User: Which surface of the DinB-like domain-containing protein from Deinococcus does this minibinder cover?

Target: MSEQHSPRTSGAETFGKAVGHLYLGGPANVSWEQALEGLEGGEAERTPNHLPHSVAQIVAHVQFWQAHLLATLDGHHPQMPEHAGDGWPLPDDWVTLRATFLRDAARLRAVARDPERCAAPDRRGVPLAAMLTNYAGHSVYHLGQVVTVRQALELWPPPGGGDTW

Starting binder: GKIPMSEEDRGDLTELYLILEAEAIELIPDAKKKGGKAREKLKAYVKEAKKKLKDAIKKVYKANPDIDEDELDAFYNDFAAELDKIANS

Here is the predicted structure of the unmutated complex.
């Protein structure tokens, strides 16, 4: 759907599309799909010297919070972890982790672009747009770390390239 | 003249692909363990997923024929190749 075929767009719809875009990324930064492209399981599990986490550990961490958010959006009440380290689960096998992570990022993009969902209140009466925006920022923060880890491991750029604006 | 695919269209197609990819990957353990019909199910799913992706791309092009067809072809070929790798996993 192009802007030429959708002449009416509310401010809330425009903002939701911008937030949704952050879950997958581009063009100001590489997308998650690009950032993870060409990375095999053994490579994803490597931790570069002087950095605390592998790509797989970072992706598992972001996926932990994506799953938490999706569960909340589905009407569940997932417990907040007792300790910060509990949000850093041991990564699943890379093929499964990558697929689950990217699927859930795509699902969150779709939710963020739905203005009715974004306007709906959470349990405290705050619009879900606030939670979606916070988690999108968290995702982008860690995407930058993943690019850095791949660079430190000399696994950058991915096969499709890493150029951005 | 020819124009690039919009970020919104690219996002929509990527969203579809990522869901199809995840569903195909879920079929790999049975295909490896059991072979036979489980392998056929994975290959049939990938064939259908490629058709769904191509149909979605055709709809994007039909809605805006000014989009560069070479970009759409490259998009399809890249993701179809990934799905083929899954079918042969």
């Amino acid at each position: 759907m192009s802007e030429q075929h959708s002449p009416r767009t509310s401010g809330a719809e425009t903002f939701g599309k911008a937030v949704g875009h952050l879950y997958l990324g581009g063009p100001a930064n590489v997308s998650w799909e690009q950032a993870l492209e060409g990375l095999e399981g053994g490579e994803a599990e490597r931790t570069p010297n002087h950095l605390p986490h592998s790509v797989a550990q970072i992706v598992a961490h972001v996926q932990f919070w994506q799953a938490h958010l999706l569960a909340t959006l589905d009407g569940h009440h997932p417990q907040m972890p007792e300790h910060a380290g509990d949000g850093w689960p041991l990564p699943d096998d890379w093929v499964t982790l990558r697929a689950t992570f990217l699927r859930d990022a795509a699902r969150l993009r779709a939710v963020a672009r739905d203005p009715e969902r974004c306007a709906a209140p959470d349990r405290r009466g705050v619009p879900l747009a606030a939670m979606l925006t916070n988690y999108a920022g968290h995702s982008v923060y860690h995407l930058g770390q993943v690019v850095t880890v791949r660079q430190a491991l000399e696994l950058w750029p991915p096969p499709g390239g890493g150029d951005t604006w | 003249g020819k124009i690039p695919m919009s970020e919104e269209d690219r996002g929509d197609l990527t969203e579809l692909y990522l869901i199809l990819e995840a569903e195909a990957i879920e079929l790999i353990p049975d295909a490896k363990k059991k072979g036979g019909k489980a392998r056929e199910k994975l290959k049939a799913y990938v064939k259908e997923a490629k058709k769904k992706l191509k149909d979605a791309i055709k709809k994007v092009y039909k809605a805006n024929p000014d989009i560069d067809e070479d970009e759409l072809d490259a998009f399809y070929n890249d993701f179809a190749a990934e799905l083929d790798k899954i079918a042969n996993s």

Expert: Its first helix lies along a target helix where Arg98, Arg103, Arg109 and Arg113 flank nonpolar residues, and it also reaches Leu24 and the loop around Pro27. All structures and effects on binding discussed here come from computation, with nothing measured. Changed residues are always the binder's, and their contact partners are the target's.

User: What happens with tyrosine in place of Asp12, which forms salt bridges with Arg109 and Arg113?

Expert: The change is predicted to weaken binding. No reliable placement of the binder emerges, perhaps because neutral tyrosine cannot balance those arginines. The starting binder remains the parent sequence, the best so far, on which the following round builds.

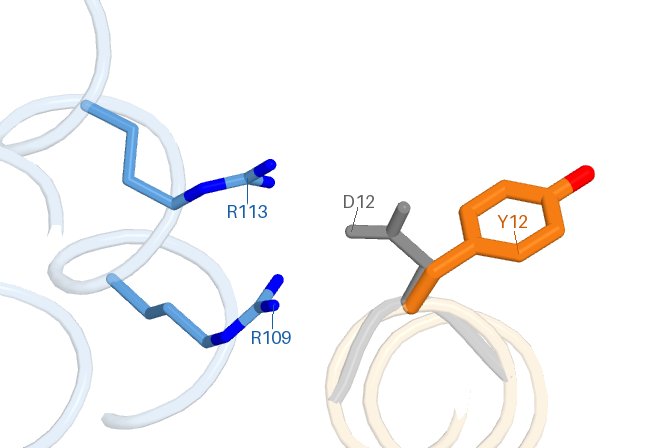
Tyrosine (orange) in place of Asp12 (gray), overlaid on the parent pose beside target Arg109 and Arg113 (blue). Here and below, any dashes link polar atoms that lie close in one sampled model; the discussion ignores those that don't recur across predictions.

User: And leucine in place of that arginine-paired Asp12, with phenylalanine in place of Leu18, which contacts Leu24, Leu102 and Ala106?

Expert: Together they are predicted to be deleterious, leaving the binder's position uncertain. Either lost charge or crowding by the ring could be responsible.

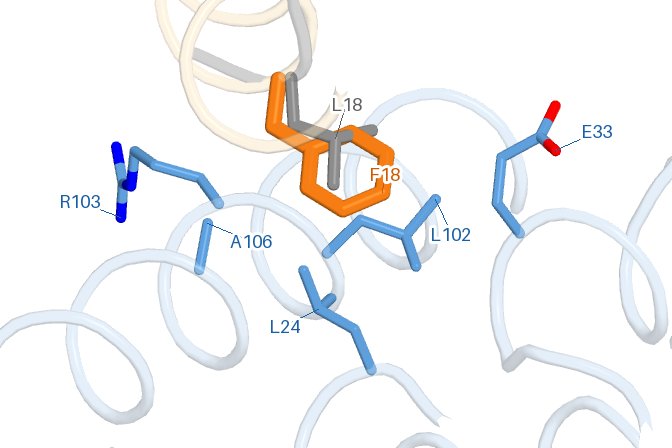
Phenylalanine in place of Leu18, overlaid on the parent pose near target Leu24, Leu102 and Ala106.

User: What about glutamate in place of Leu18 on that nonpolar patch, plus tryptophan in place of Glu21, which pairs with Arg98?

Expert: Weaker binding is predicted, with no convincing arrangement of the complex. Burying a charge and removing a salt bridge are both plausible costs.

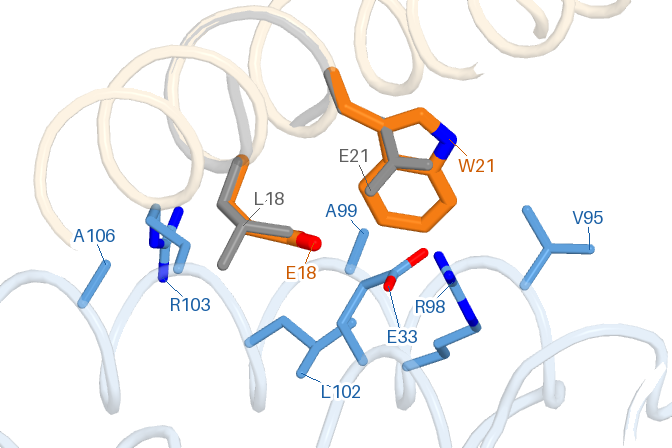
Glutamate in place of Leu18 and tryptophan in place of Glu21, overlaid on the parent pose near target Arg98 and Leu102.

User: Binder Ile19 only grazes Arg103. How does tyrosine fare in its place?

Expert: It is predicted to be deleterious. The binder has no dependable placement, and so marginal an original contact does little to explain why.

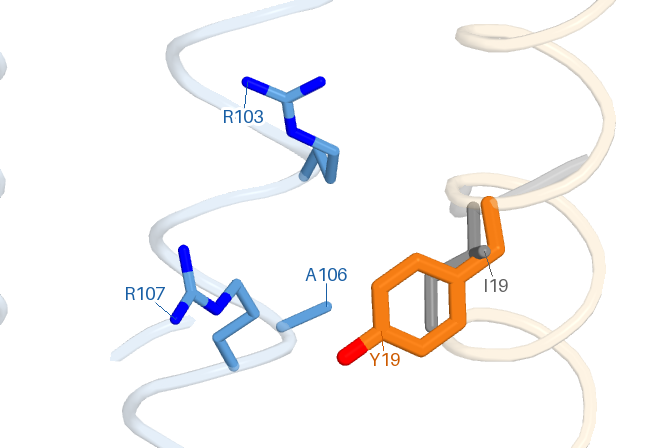
Tyrosine in place of Ile19, near target Arg103, Ala106 and Arg107.

User: What about tryptophan in place of Glu7, which rests against Pro27?

Expert: This is predicted to strengthen binding greatly, and it enters the parent sequence. The ring contacts target His21, Gly26 and Pro27. Its broad face probably covers the loop well enough to outweigh the salt bridges that binder Glu8 loses with Lys17 and Arg113.

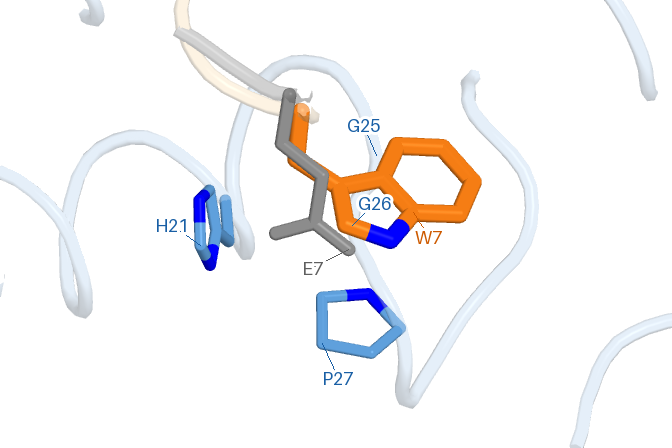
Tryptophan in place of Glu7, beside target His21, Gly26 and Pro27.

User: Binder Glu15 touches Ala106 and Ala110 and pairs with Arg109. What does aspartate do in its place?

Expert: It is predicted to be strongly deleterious, and no clear binding position emerges. The charge is unchanged, so shorter reach is the likely problem.

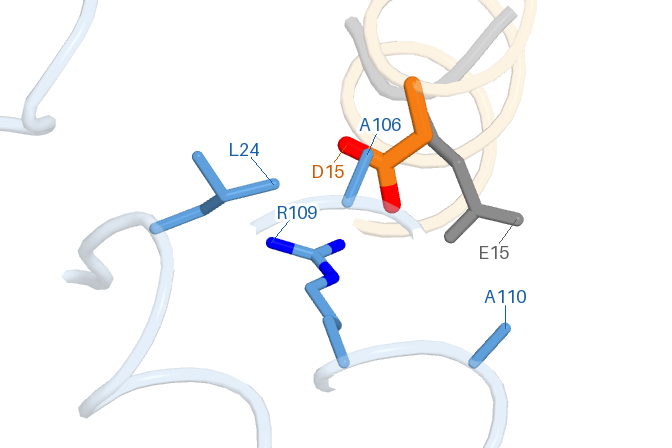
Aspartate in place of Glu15, near target Ala106, Arg109 and Ala110.

User: Consider arginine in place of Glu8, leucine in place of Asp12 and threonine in place of Ala22.

Expert: Glu8 touches Lys17, hydrogen-bonds to His21, has a backbone hydrogen bond with Arg109 and sits near like-charged Glu13. Asp12 pairs with Arg109 and Arg113, and Ala22 meets Arg103. Binding is predicted to weaken sharply. The arrangement is uncertain, possibly because the binder now complements the target's positive charge less well.

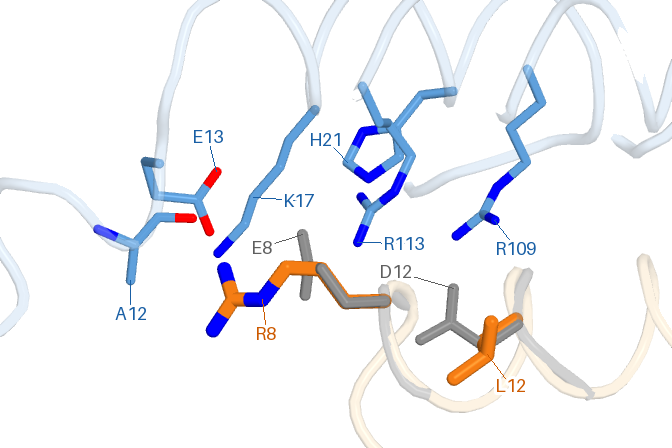
Arginine in place of Glu8 and leucine in place of Asp12, overlaid on the parent pose near target Lys17, Arg109 and Arg113.

User: How about phenylalanine in place of Glu21, glutamine in place of Ala22 and tryptophan in place of Ile25? The originals contact Arg98, Arg103 and Val95, respectively.

Expert: That set is predicted to be highly deleterious, with no trustworthy pose. Added bulk or the missing salt bridge may matter, but the effects cannot be separated.

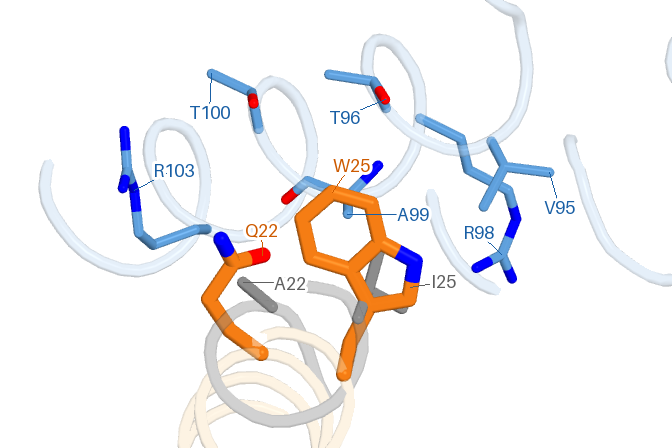
Tryptophan in place of Ile25 and glutamine in place of Ala22, near target Val95, Ala99 and Arg103.

User: And arginine in place of Trp7, which covers His21, Gly26 and Pro27?

Expert: Much weaker binding is predicted. Arginine keeps only Pro27, and although binder Glu8 gains salt bridges with Arg109 and Arg113, these apparently cannot replace the ring's packing.

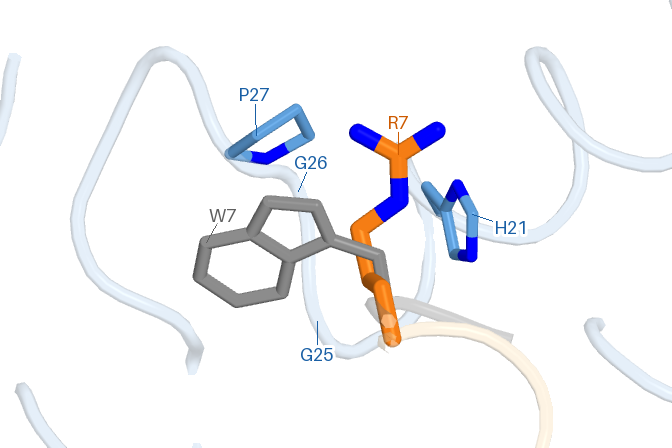
Arginine in place of Trp7, beside target His21, Gly26 and Pro27.

User: What of isoleucine in place of Glu15, the partner of Ala106, Arg109 and Ala110?

Expert: It is predicted to weaken binding greatly, leaving the placement unresolved. A branched hydrocarbon presumably lacks the reach and polar tip to engage Arg109.

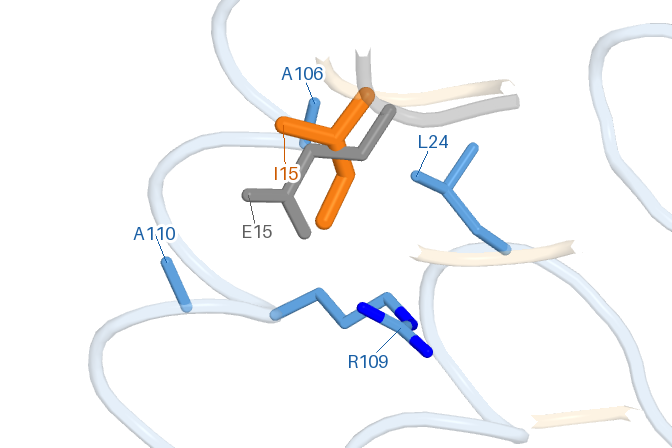
Isoleucine in place of Glu15, near target Ala106, Arg109 and Ala110.

User: And glutamine in place of Glu15, among those same partners?

Expert: This change is predicted to be beneficial and joins the parent sequence. Glutamine keeps the alanine contacts and hydrogen-bonds to Arg109, while binder Thr14 gains contact with Glu33. Length and polarity seem to matter more here than charge.

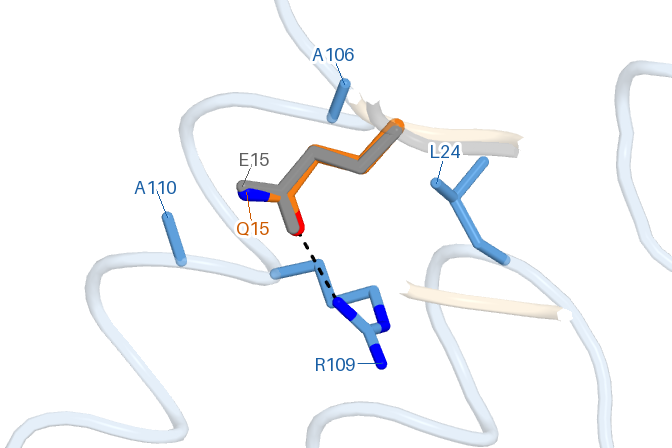
Glutamine in place of Glu15, near target Ala106, Arg109 and Ala110.

User: What about isoleucine in place of Trp7 at His21 and the loop, with glutamine in place of Thr14, which touches Glu33?

Expert: The pair is predicted to be strongly deleterious. Ile7 still meets His21, Gly26 and Pro27, while Gln14 touches Leu24 and hydrogen-bonds to Ser31 and Glu33. Binder Leu18 loses contact with Glu33. Isoleucine may cover the loop less fully, but the contacts do not settle the cause.

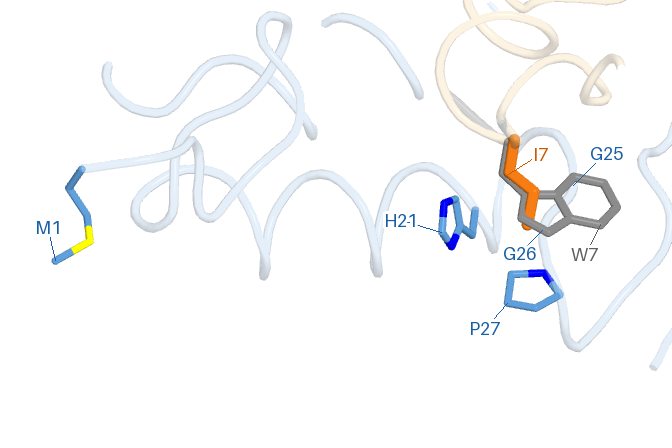
Isoleucine in place of Trp7, beside target His21, Gly26 and Pro27.

User: Take aspartate in place of Glu21, alanine in place of Ile25 and arginine in place of Phe79.

Expert: Glu21 pairs with Arg98, Ile25 lies against Val95 and Ala99, and Phe79, in the third helix, touches Glu33. The combination is predicted to weaken binding. Arg79 forms a salt bridge with Glu33, but Asp21 and Ala25 make no lasting contact, and binder Leu18 and Ala22 lose Glu33 and Ala99, respectively. The shortened side chains probably cannot span the gap.

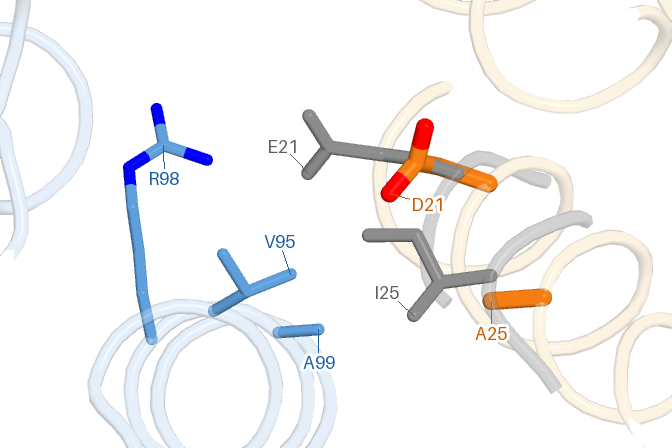
Alanine in place of Ile25 and aspartate in place of Glu21, near target Val95, Arg98 and Ala99.

User: What if arginine in place of the loop-covering Trp7 comes with alanine in place of Ile28, which has no consistent partner?

Expert: A large loss of binding is predicted. Arg7 reaches only Pro27, and Ala28 stays unengaged. Binder Glu8, Ala22 and Phe79 lose contacts with Arg109, Ala99 and Glu33, respectively. Arginine's earlier result on its own suggests the missing ring is the main cost.

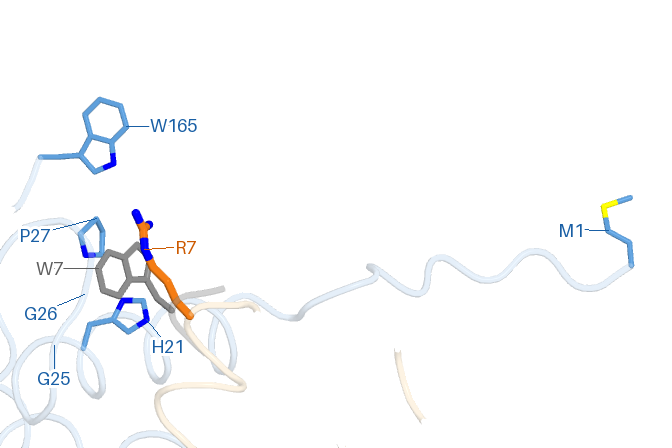
Arginine in place of Trp7, with target His21, Pro27 and Trp165.

User: How about glutamine in place of Glu26, which pairs with Arg103, and lysine in place of Asp78, which lacks a regular contact?

Expert: This round is predicted to strengthen binding, and both changes carry forward. Gln26 only brushes Arg103, while Lys78 forms salt bridges with Glu33 and Glu37. Reversing the charge beside that acidic patch plausibly helps, though neither change is assessed alone.

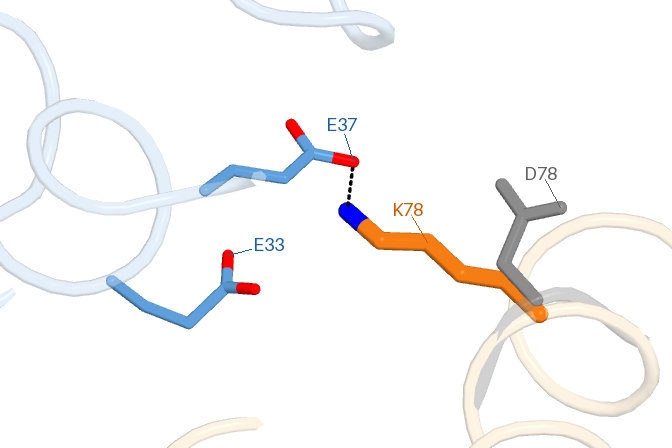
Lysine in place of Asp78, beside target Glu33 and Glu37.

User: And glutamate in place of both Gln15 and Ile19, with valine in place of Ile25?

Expert: Gln15 contacts Ala106, Arg109 and Ala110, Ile19 has no stable partner, and Ile25 meets Val95 and Ala99. The set is predicted to be beneficial and updates the parent sequence. Glu15 keeps those partners, regains the Arg109 salt bridge and hydrogen-bonds to Ala110's backbone. Glu19 lies against Arg103 and pairs with Arg107. Val25 preserves the packing, while binder Thr14 loses Glu33. Since glutamine fares better in the isolated comparison at position 15, the new Arg107 pairing may contribute, but the credit remains uncertain.

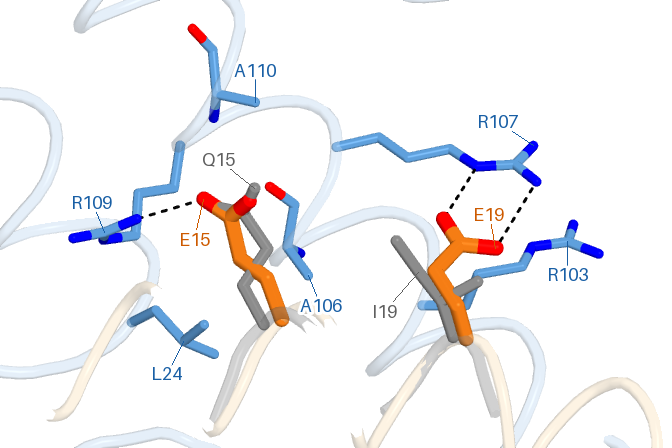
Glutamate in place of Gln15 and Ile19, near target Arg103, Arg107, Arg109 and Ala110.

User: What does tyrosine do in place of Gly11, which scarcely reaches Leu24 and Arg109?

Expert: It is predicted to be deleterious. Tyrosine contacts Leu24, Gly25 and Arg109 and hydrogen-bonds to Ser31, but binder Trp7 loses His21 and Gly25, and binder Thr14 loses Leu24. The added ring seems to displace its neighbors.

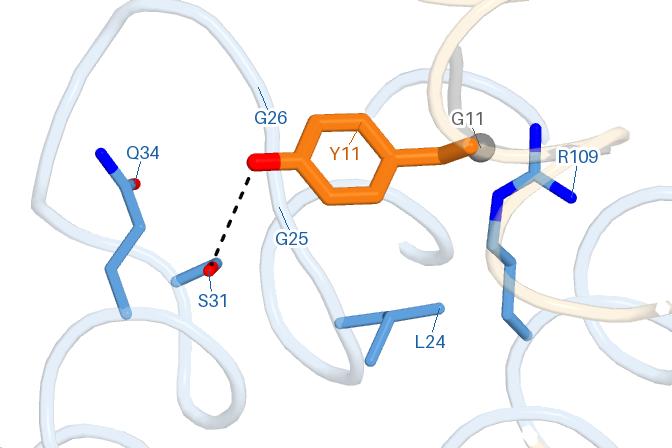
Tyrosine in place of Gly11, near target Leu24, Gly25, Ser31 and Arg109.

User: And tyrosine in place of Lys78, which bridges Glu33 and Glu37?

Expert: Binding is predicted to weaken. Tyrosine touches and hydrogen-bonds to Glu37 but forms no salt bridge, suggesting that this patch prefers positive charge.

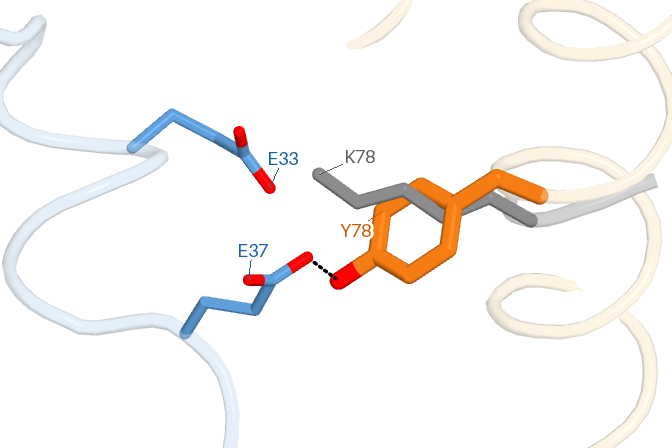
Tyrosine in place of Lys78, beside target Glu33 and Glu37.

User: Which design is best overall?

Expert: The current parent sequence, predicted to bind far more strongly than the start, from which it differs by Trp7, Glu19, Val25, Gln26 and Lys78.

Its sequence: GKIPMSWEDRGDLTELYLELEAEAVQLIPDAKKKGGKAREKLKAYVKEAKKKLKDAIKKVYKANPDIDEDELDAFYNKFAAELDKIANS

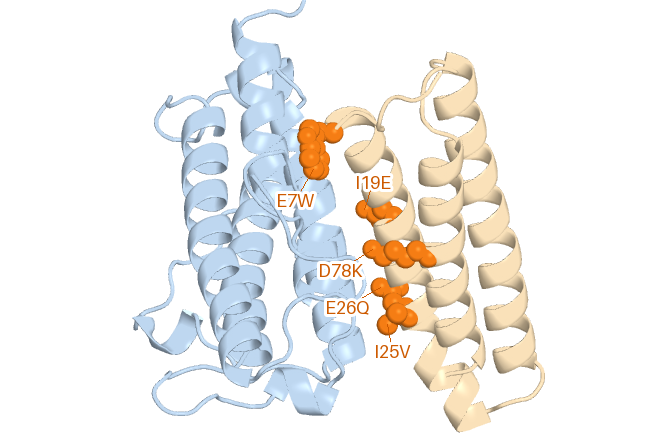
The whole complex, with the target pale blue, the binder pale orange and side chains differing from the start as orange spheres.

User: So what does this target want from a binder?

Expert: The predictions favor a broad aromatic ring at binder position 7, against target His21 and the adjoining loop, and a long polar side chain at 15, reaching Arg109. They favor acids at 12, 19 and 21 facing the arginines, modest nonpolar residues at 18, 22 and 25, and lysine at 78 beside Glu33 and Glu37, though several of these preferences rest on combined changes. They disfavor shortening the side chain at 15 or making it nonpolar, removing the charge at 12 or 78, and placing a bulky ring at 11 or 19.